The target is a bacterial nucleoside deaminase. The binding site spans several of its helices and loops, where aromatic and aliphatic side chains lie among histidines and charged residues.

Target sequence: MPDQIEELMARAYALARSAVAHGNHPFGALLVKDGEILVEAENEVVTTRDVTRHAETALVAKATMELDGKTLAASTLVTSTEPCIMCCGAIHWAGIGRIVFGVRAQQMVRTFDGEYRGIPCRDVFARINPEVEINGPVLENEGLQTHAEFWPEFLGR

The starting binder is a helical miniprotein of 93 residues: MSLYRRLIRAGAKALAESPSDEAIREIIRKFFREVLGREATQEELDELVETAKEEAENNPITADLRQYFGESIAKAMVILYILRKRFKDELNQ

Co-folded model of the target and the binder:
């Protein structure tokens, strides 16, 4: 089980790198049930010019079109970076039962000596649905390397 | 630390300390010297300051990045993004 979670997170990081190769930001996500990947998504903000097209929101859009509520409630969203409040809302609307994230948002921002001003996803769900299981960080140093390499160089690839 | 990580940190600090045209000019001067290896002409500097202000204020990417990184870092990222895009051909030579 722990080996599978790390393998799934490595795949989320691969989706994050794919997003970069497509000209978007380094965020990837996948939906899993019973060890099976049901949906994959990556950030599309730049190519769509839609600031709401984060990996998690893109995933939710695809998942809710294809899967029923019972499946979504029994599924785990595995995402490369801690979801922001917008993405938490989408996950909540979808009724997804579990979240696993790779990199804490605060750690990504510390790459530039910044302070994360958003709401940690655990705090969001503690308020809106404490039944949602949240695990993370997972393989955080690996994920941080991608952010540290990308954000300084995010243009023009 | 990569060049752009350092440029973003310096630009963010300048914008936080003095959110003015001069902070943006300093970001542009550093980009030219450290990335392009030359000085910006006065005409380039004047034109780019206006473009950088417009993009930092109105580009949807700024709004998205602000949610993670805060105002000064997000603006520095977008300004450097615009500069790299604008001078892509020179960078590829």
């Amino acid at each position: 089980m722990p080996d599978q979670i790390e393998e799934l997170m490595a795949r989320a990081y691969a989706l994050a790198r794919s997003a970069v190769a497509h000209g978007n930001h380094p965020f990837g996500a996948l939906l899993v049930k019973d060890g099976e990947i049901l949906v994959e998504a990556e950030n599309e903000v730049v190519t769509t010019r839609d600031v709401t097209r984060h990996a998690e929101t893109a995933l939710v859009a695809k998942a809710t079109m294809e899967l029923d509520g019972k499946t979504l409630a029994a599924s785990t969203l595995v995402t490369s970076t801690e979801p922001c409040i917008m993405c938490c809302g989408a996950i909540h609307w979808a009724g997804i039962g579990r979240i696993v994230f790779g990199v804490r948002a605060q750690q990504m921002v510390r790459t530039f000596d910044g302070e994360y001003r958003g709401i940690p996803c655990r705090d969001v769900f503690a308020r809106i649905n404490p039944e949602v299981e949240i695990n993370g960080p997972v393989l955080e140093n690996e994920g941080l390397q991608t952010h540290a390499e990308f954000w300084p160089e995010f243009l023009g690839r | 630390m990569s060049l752009y990580r350092r440029l973003i940190r310096a630009g963010a600090k300048a914008l936080a300390e003095s959110p003015s045209d001069e902070a943006i000019r300093e970001i542009i001067r550093k980009f030219f010297r450290e990335v392009l290896g030359r000085e910006a002409t006065q005409e380039e500097l004047d034109e780019l300051v206006e473009t950088a202000k417009e993009e930092a204020e109105n580009n949807p990417i700024t709004a998205d990045l602000r949610q993670y990184f805060g105002e000064s870092i997000a603006k520095a990222m977008v300004i450097l993004y615009i500069l790299r895009k604008r001078f892509k051909d020179e960078l590829n030579q």

All structures here are predictions, and each change in binding is a computer's assessment of a modelled interface, with nothing measured. Each design makes one swap in the working design, the best binder so far, and the swap carries forward only if it improves on that binder.

## Design 1: F69L

Binder F69, on helix 4, rests against target M108, V109, F112 and W151. What happens when leucine takes its place?

The swap is predicted to destabilize the complex severely. No reliable bound arrangement emerges, so the leucine's contacts are unknown. Leucine is hydrophobic too, but probably lacks the reach and broad face needed to fill this cluster.

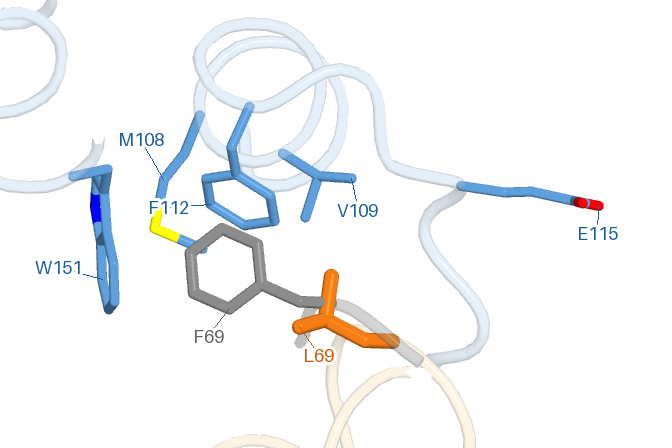
F69L near target M108, V109, F112 and W151, with the old side chain gray, the new one orange and target residues blue. Dashes in these pictures mark polar contacts in a single prediction; some don't hold up in repeat predictions, and the text doesn't count them.

## Design 2: R5L

On binder helix 1, R5 hydrogen-bonds to the backbone of target T111 and touches T111, F112 and P152. How does leucine compare?

The two perform about equally in silico, and R5 stays. Leucine keeps target T111 and F112 but gives up P152 and the hydrogen bond, which suggests that the bond adds little.

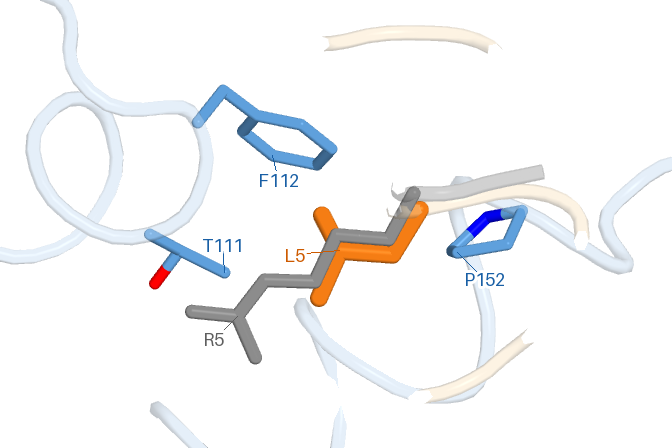
R5L beside target T111, F112 and P152.

## Design 3: R84K

Binder R84, on helix 5, forms a salt bridge with target E153, hydrogen-bonds to the backbone of P152 and E153, and touches L155. What does lysine do here?

Predicted stability is essentially unchanged, so R84 remains. Lysine loses the backbone bonds, keeps the salt bridge and lies against target L155 and G156. A flexible, positive side chain may be enough.

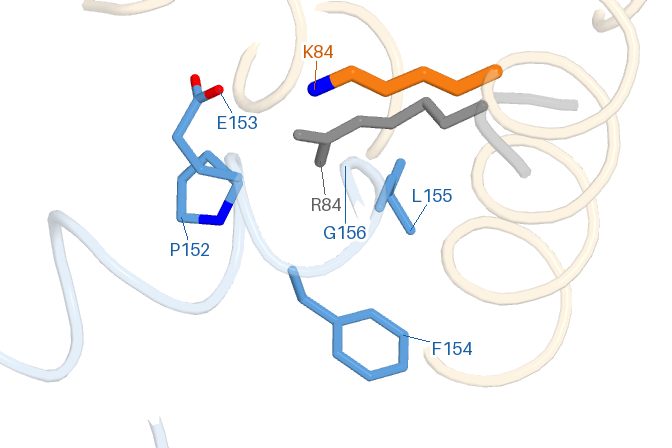
R84K with target P152, E153, L155 and G156.

## Design 4: L65F

Binder L65, on helix 4, leans on target W151. What follows from making it phenylalanine?

This design underperforms in silico and is set aside. The ring touches target H25 as well as W151, while binder R84 loses its hydrogen bond to target P152. The added bulk may shift the binder enough to disturb its fit elsewhere.

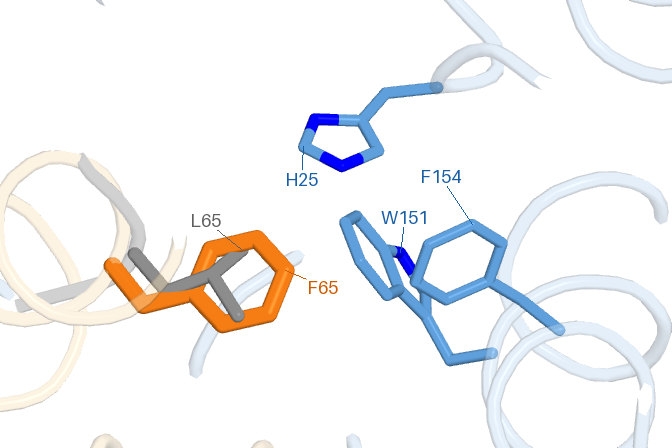
L65F among target H25, W151 and F154.

## Design 5: Y81V

On binder helix 5, Y81 contacts target L155. How does the smaller valine fare?

It ties with the working design in silico and is not kept. Valine touches target F154 and L155, so contact with this stretch apparently needs no aromatic ring.

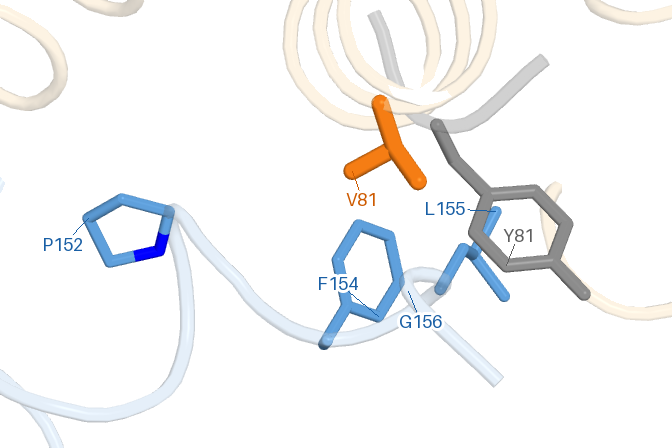
Y81V next to target F154 and L155.

## Design 6: P60F

Binder P60, on helix 4, only grazes target V51. What is the effect of phenylalanine here?

The swap is predicted to stabilize the complex greatly, and P60F joins the working design. The ring meets target V45, V46, R49 and V51. It probably buries a patch of valines, along with the arginine's hydrocarbon stem, that proline leaves mostly uncovered.

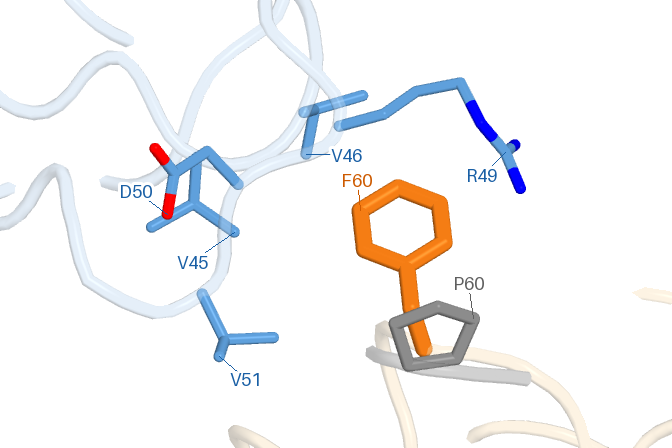
P60F beside target V45, V46, R49 and V51.

## Design 7: M77F

In the new working design, M77 on binder helix 5 touches target F112, W151 and F154. What if it becomes phenylalanine?

The complex is predicted to be destabilized, so M77 stays. The ring retains target W151 and F154 but trades F112 for L155, and contacts from binder helix 1 shift too. Flexible methionine likely fits between the target's rings better than another rigid ring does.

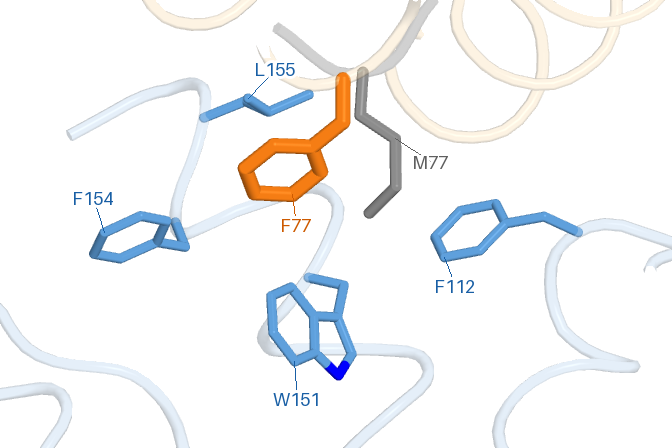
M77F among target F112, W151, F154 and L155.

## Design 8: F69M

Binder F69 still contacts target M108, V109, F112 and W151. How does methionine perform in this helix 4 position?

It underperforms in silico and is dropped. Methionine keeps three of those partners but loses target V109, and a new hydrogen bond from binder R9 to the backbone of target T111 does not compensate. Its length may supply some of phenylalanine's reach, though without the flat surface.

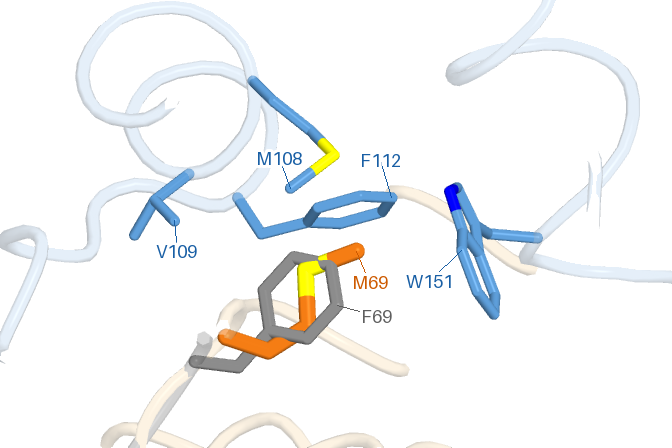
F69M with target M108, V109, F112 and W151.

## Design 9: D64V

Binder D64, on helix 4, touches target V51 and hydrogen-bonds to target H54. What comes of swapping it for valine?

The design outperforms its parent in silico, so the working design now carries both P60F and D64V. Valine gives up the old contacts and settles against target V45. Nearby, target V46 passes from binder F60 to binder I61, and binder Y68 leaves target H54 and M108 while gaining a hydrogen bond to target H25. A nonpolar residue probably suits this valine-rich area better than a charge, though the rearranged neighbors may also contribute.

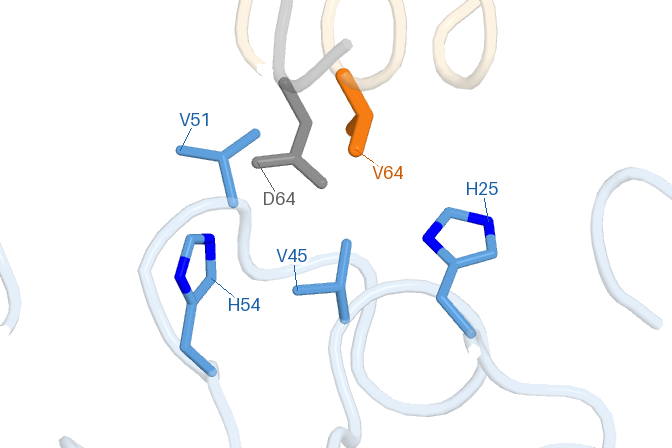
D64V near target H25, V45, V51 and H54.

## Design 10: Y81E

Binder Y81, on helix 5, has target L155 as its one partner. What does negatively charged glutamate change?

Predicted stability barely moves, and Y81 is retained. Glutamate lies along target F154, L155 and G156, while binder I61 loses target V46 and binder R84 loses its bond to target P152. The position may be exposed enough for the charge to stay in water.

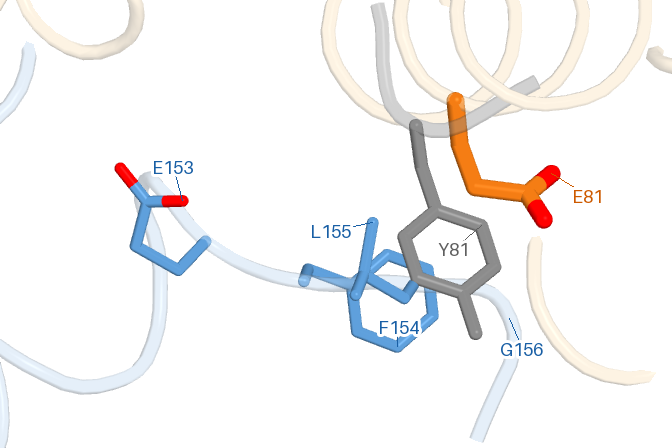
Y81E alongside target F154, L155 and G156.

## Design 11: L65F

With F60 and V64 now on binder helix 4, L65 touches target W151 and L155. How does phenylalanine fare in this setting?

Once more it is predicted to destabilize the complex, and L65 stays. The ring contacts target H25, W151 and F154 but not L155, and binder I61 loses target V46. Similar results in two backgrounds suggest a space better shaped for leucine.

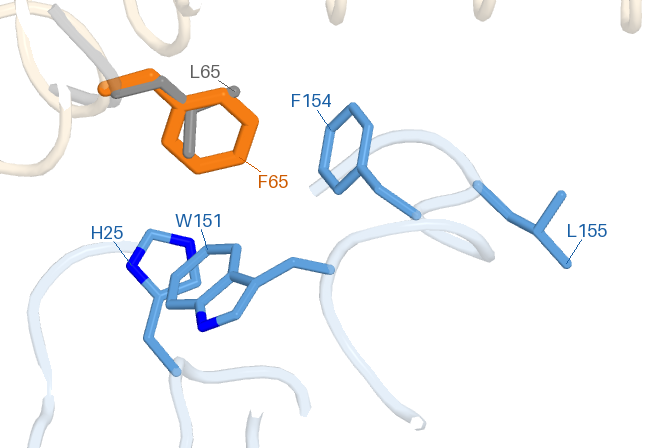
L65F with target H25, W151, F154 and L155.

## Design 12: I73E

Binder I73, on helix 5, sits against target F112. What happens with glutamate there?

The design underperforms by a wide margin in silico and is discarded. The binder cannot be placed on the target with confidence, so there are no new contacts to read. A likely cause is the cost of stripping water from a charge beside a nonpolar ring.

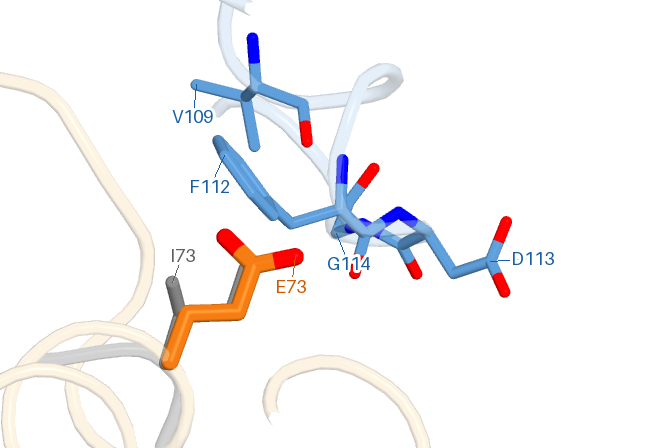
I73E, overlaid on the earlier design's pose, near target V109, F112 and D113.

## Design 13: F69L

In the current working design, F69 on binder helix 4 meets target M108, V109, F112 and W151. What does leucine do alongside P60F and D64V?

A large destabilization is predicted, and F69 remains. This time the contacts can be read: leucine keeps target M108, V109 and W151, but both it and binder M77 lose target F112. Methionine at position 69 does reach that ring, which may explain its milder penalty.

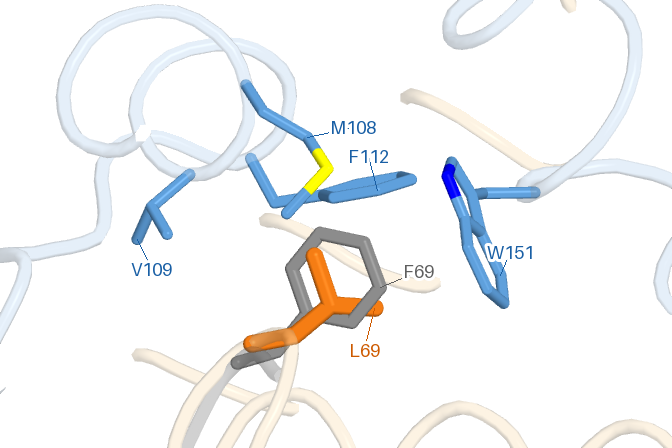
F69L amid target M108, V109, F112 and W151.

## Design 14: I61L

Binder I61, on helix 4, touches target V46 and L155. How does its isomer leucine compare?

The designs come out about level in silico, leaving I61 in place. Leucine contacts target F154 instead, and binder V64 picks up target V51. One set of hydrophobic contacts seems to substitute for another.

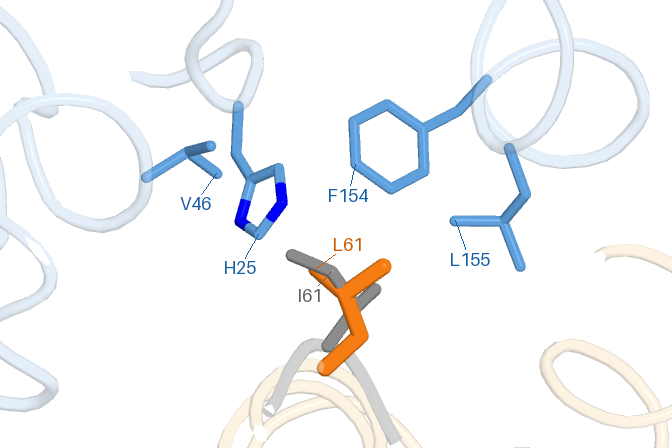
I61L near target V46, F154 and L155.

## Design 15: Y81R

Binder Y81 lies against target L155 from helix 5. What is the result of putting positively charged arginine there?

The swap is predicted to be roughly neutral and is not adopted. Arginine touches target F154 and L155 and hydrogen-bonds to the backbone of target R157, but binder R84 loses its salt bridge to target E153. These changes may cancel, and the similar results for valine and glutamate point to a tolerant position.

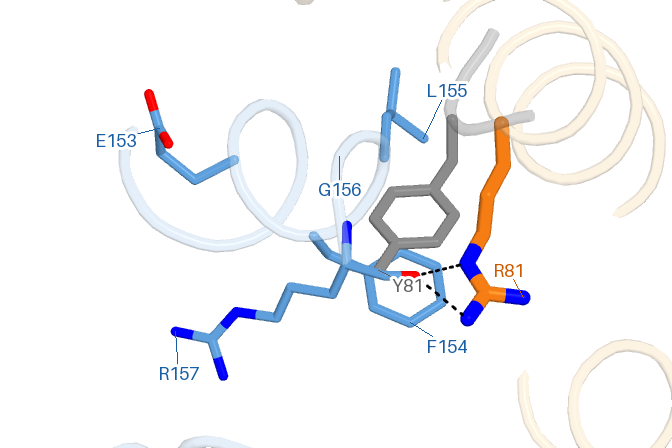
Y81R beside target E153, F154, L155 and R157.

## Design 16: Y68G

Binder Y68, on helix 4, hydrogen-bonds to target H25 and N43 and contacts target H25, F27 and W151. What if it becomes glycine?

In silico, the design underperforms severely, so Y68 stays. The prediction yields no trustworthy complex. Glycine removes both the ring and its hydroxyl, and may also loosen the helix, but this swap cannot separate those effects.

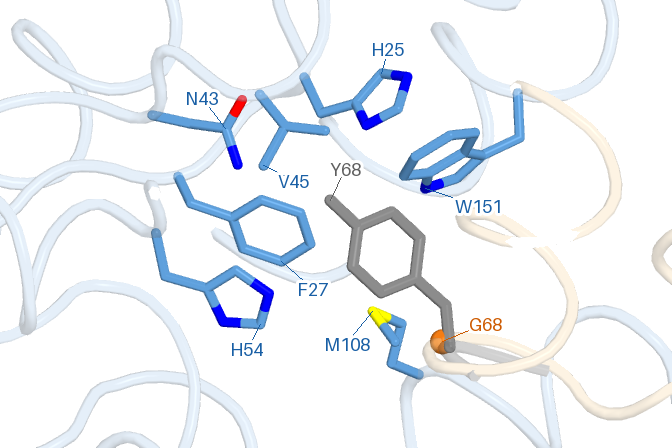
Y68G, superimposed on the earlier design's pose, with target H25, F27, N43 and W151.

## Design 17: L65Q

Binder L65, on helix 4, contacts target W151 and L155. How does glutamine, polar and similar in size, perform?

It is predicted to destabilize the complex strongly and is rejected. Glutamine keeps target W151 and exchanges L155 for F154, which alone hardly explains so large an effect. Its amide probably pays for sitting among nonpolar groups with no hydrogen bond to the target.

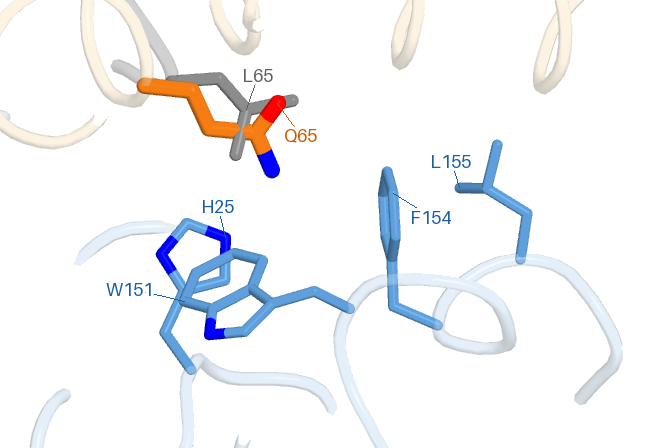
L65Q among target W151, F154 and L155.

## Design 18: F69V

From binder helix 4, F69 reaches target M108, V109, F112 and W151. What does valine make of this position?

The design underperforms heavily in silico, with no dependable binding pose, and F69 is kept. Valine is shorter even than leucine and presumably leaves much of the space unfilled.

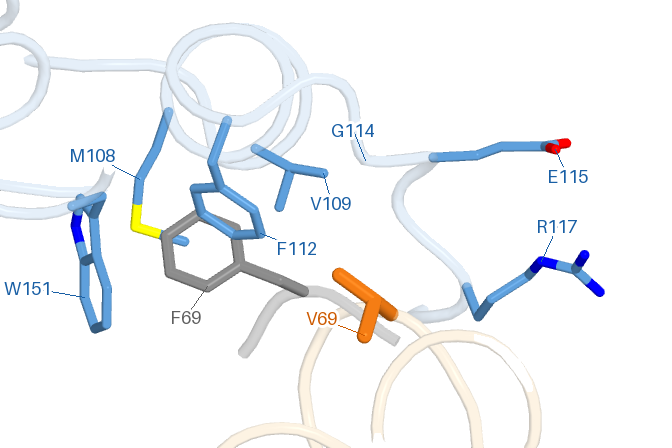
F69V near target M108, V109, F112 and W151.

## What the target favors

The best design carries P60F and D64V, has a confidently predicted interface and far outperforms the starting binder in silico.

Final sequence: MSLYRRLIRAGAKALAESPSDEAIREIIRKFFREVLGREATQEELDELVETAKEEAENNFITAVLRQYFGESIAKAMVILYILRKRFKDELNQ

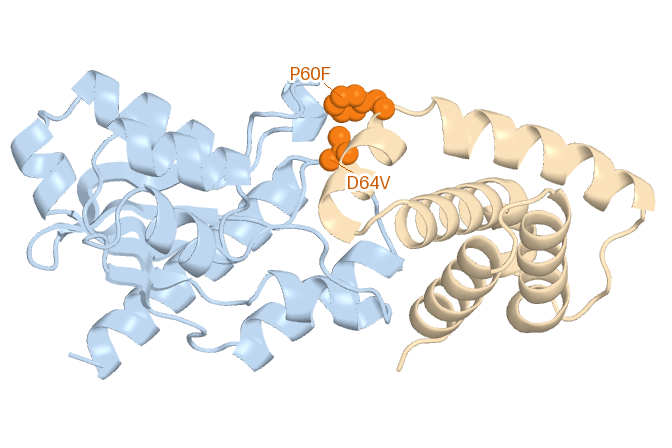
The final complex, with the target pale blue, the binder pale orange and the side chains changed by P60F and D64V as orange spheres.

The predictions favor a largely hydrophobic face on binder helices 4 and 5, matched closely in shape to the target. Against target M108, V109, F112 and W151, they prefer phenylalanine at binder position 69, supported by leucine at 65, nonpolar isoleucine at 73 and flexible methionine at 77. Tyrosine at 68 adds ring packing and hydrogen bonds to target H25 and N43. The patch around target V45 and V51 favors a large aromatic residue at binder position 60 and a small nonpolar one at 64.

Binder position 81 accepts varied chemistry, and positions 5, 61 and 84 each tolerate the one alternative tried. The predictions disfavor shrinking 69, removing the side chain at 68, placing a phenyl ring at 65 or 77, and introducing a polar group at 65 or a charge at 73.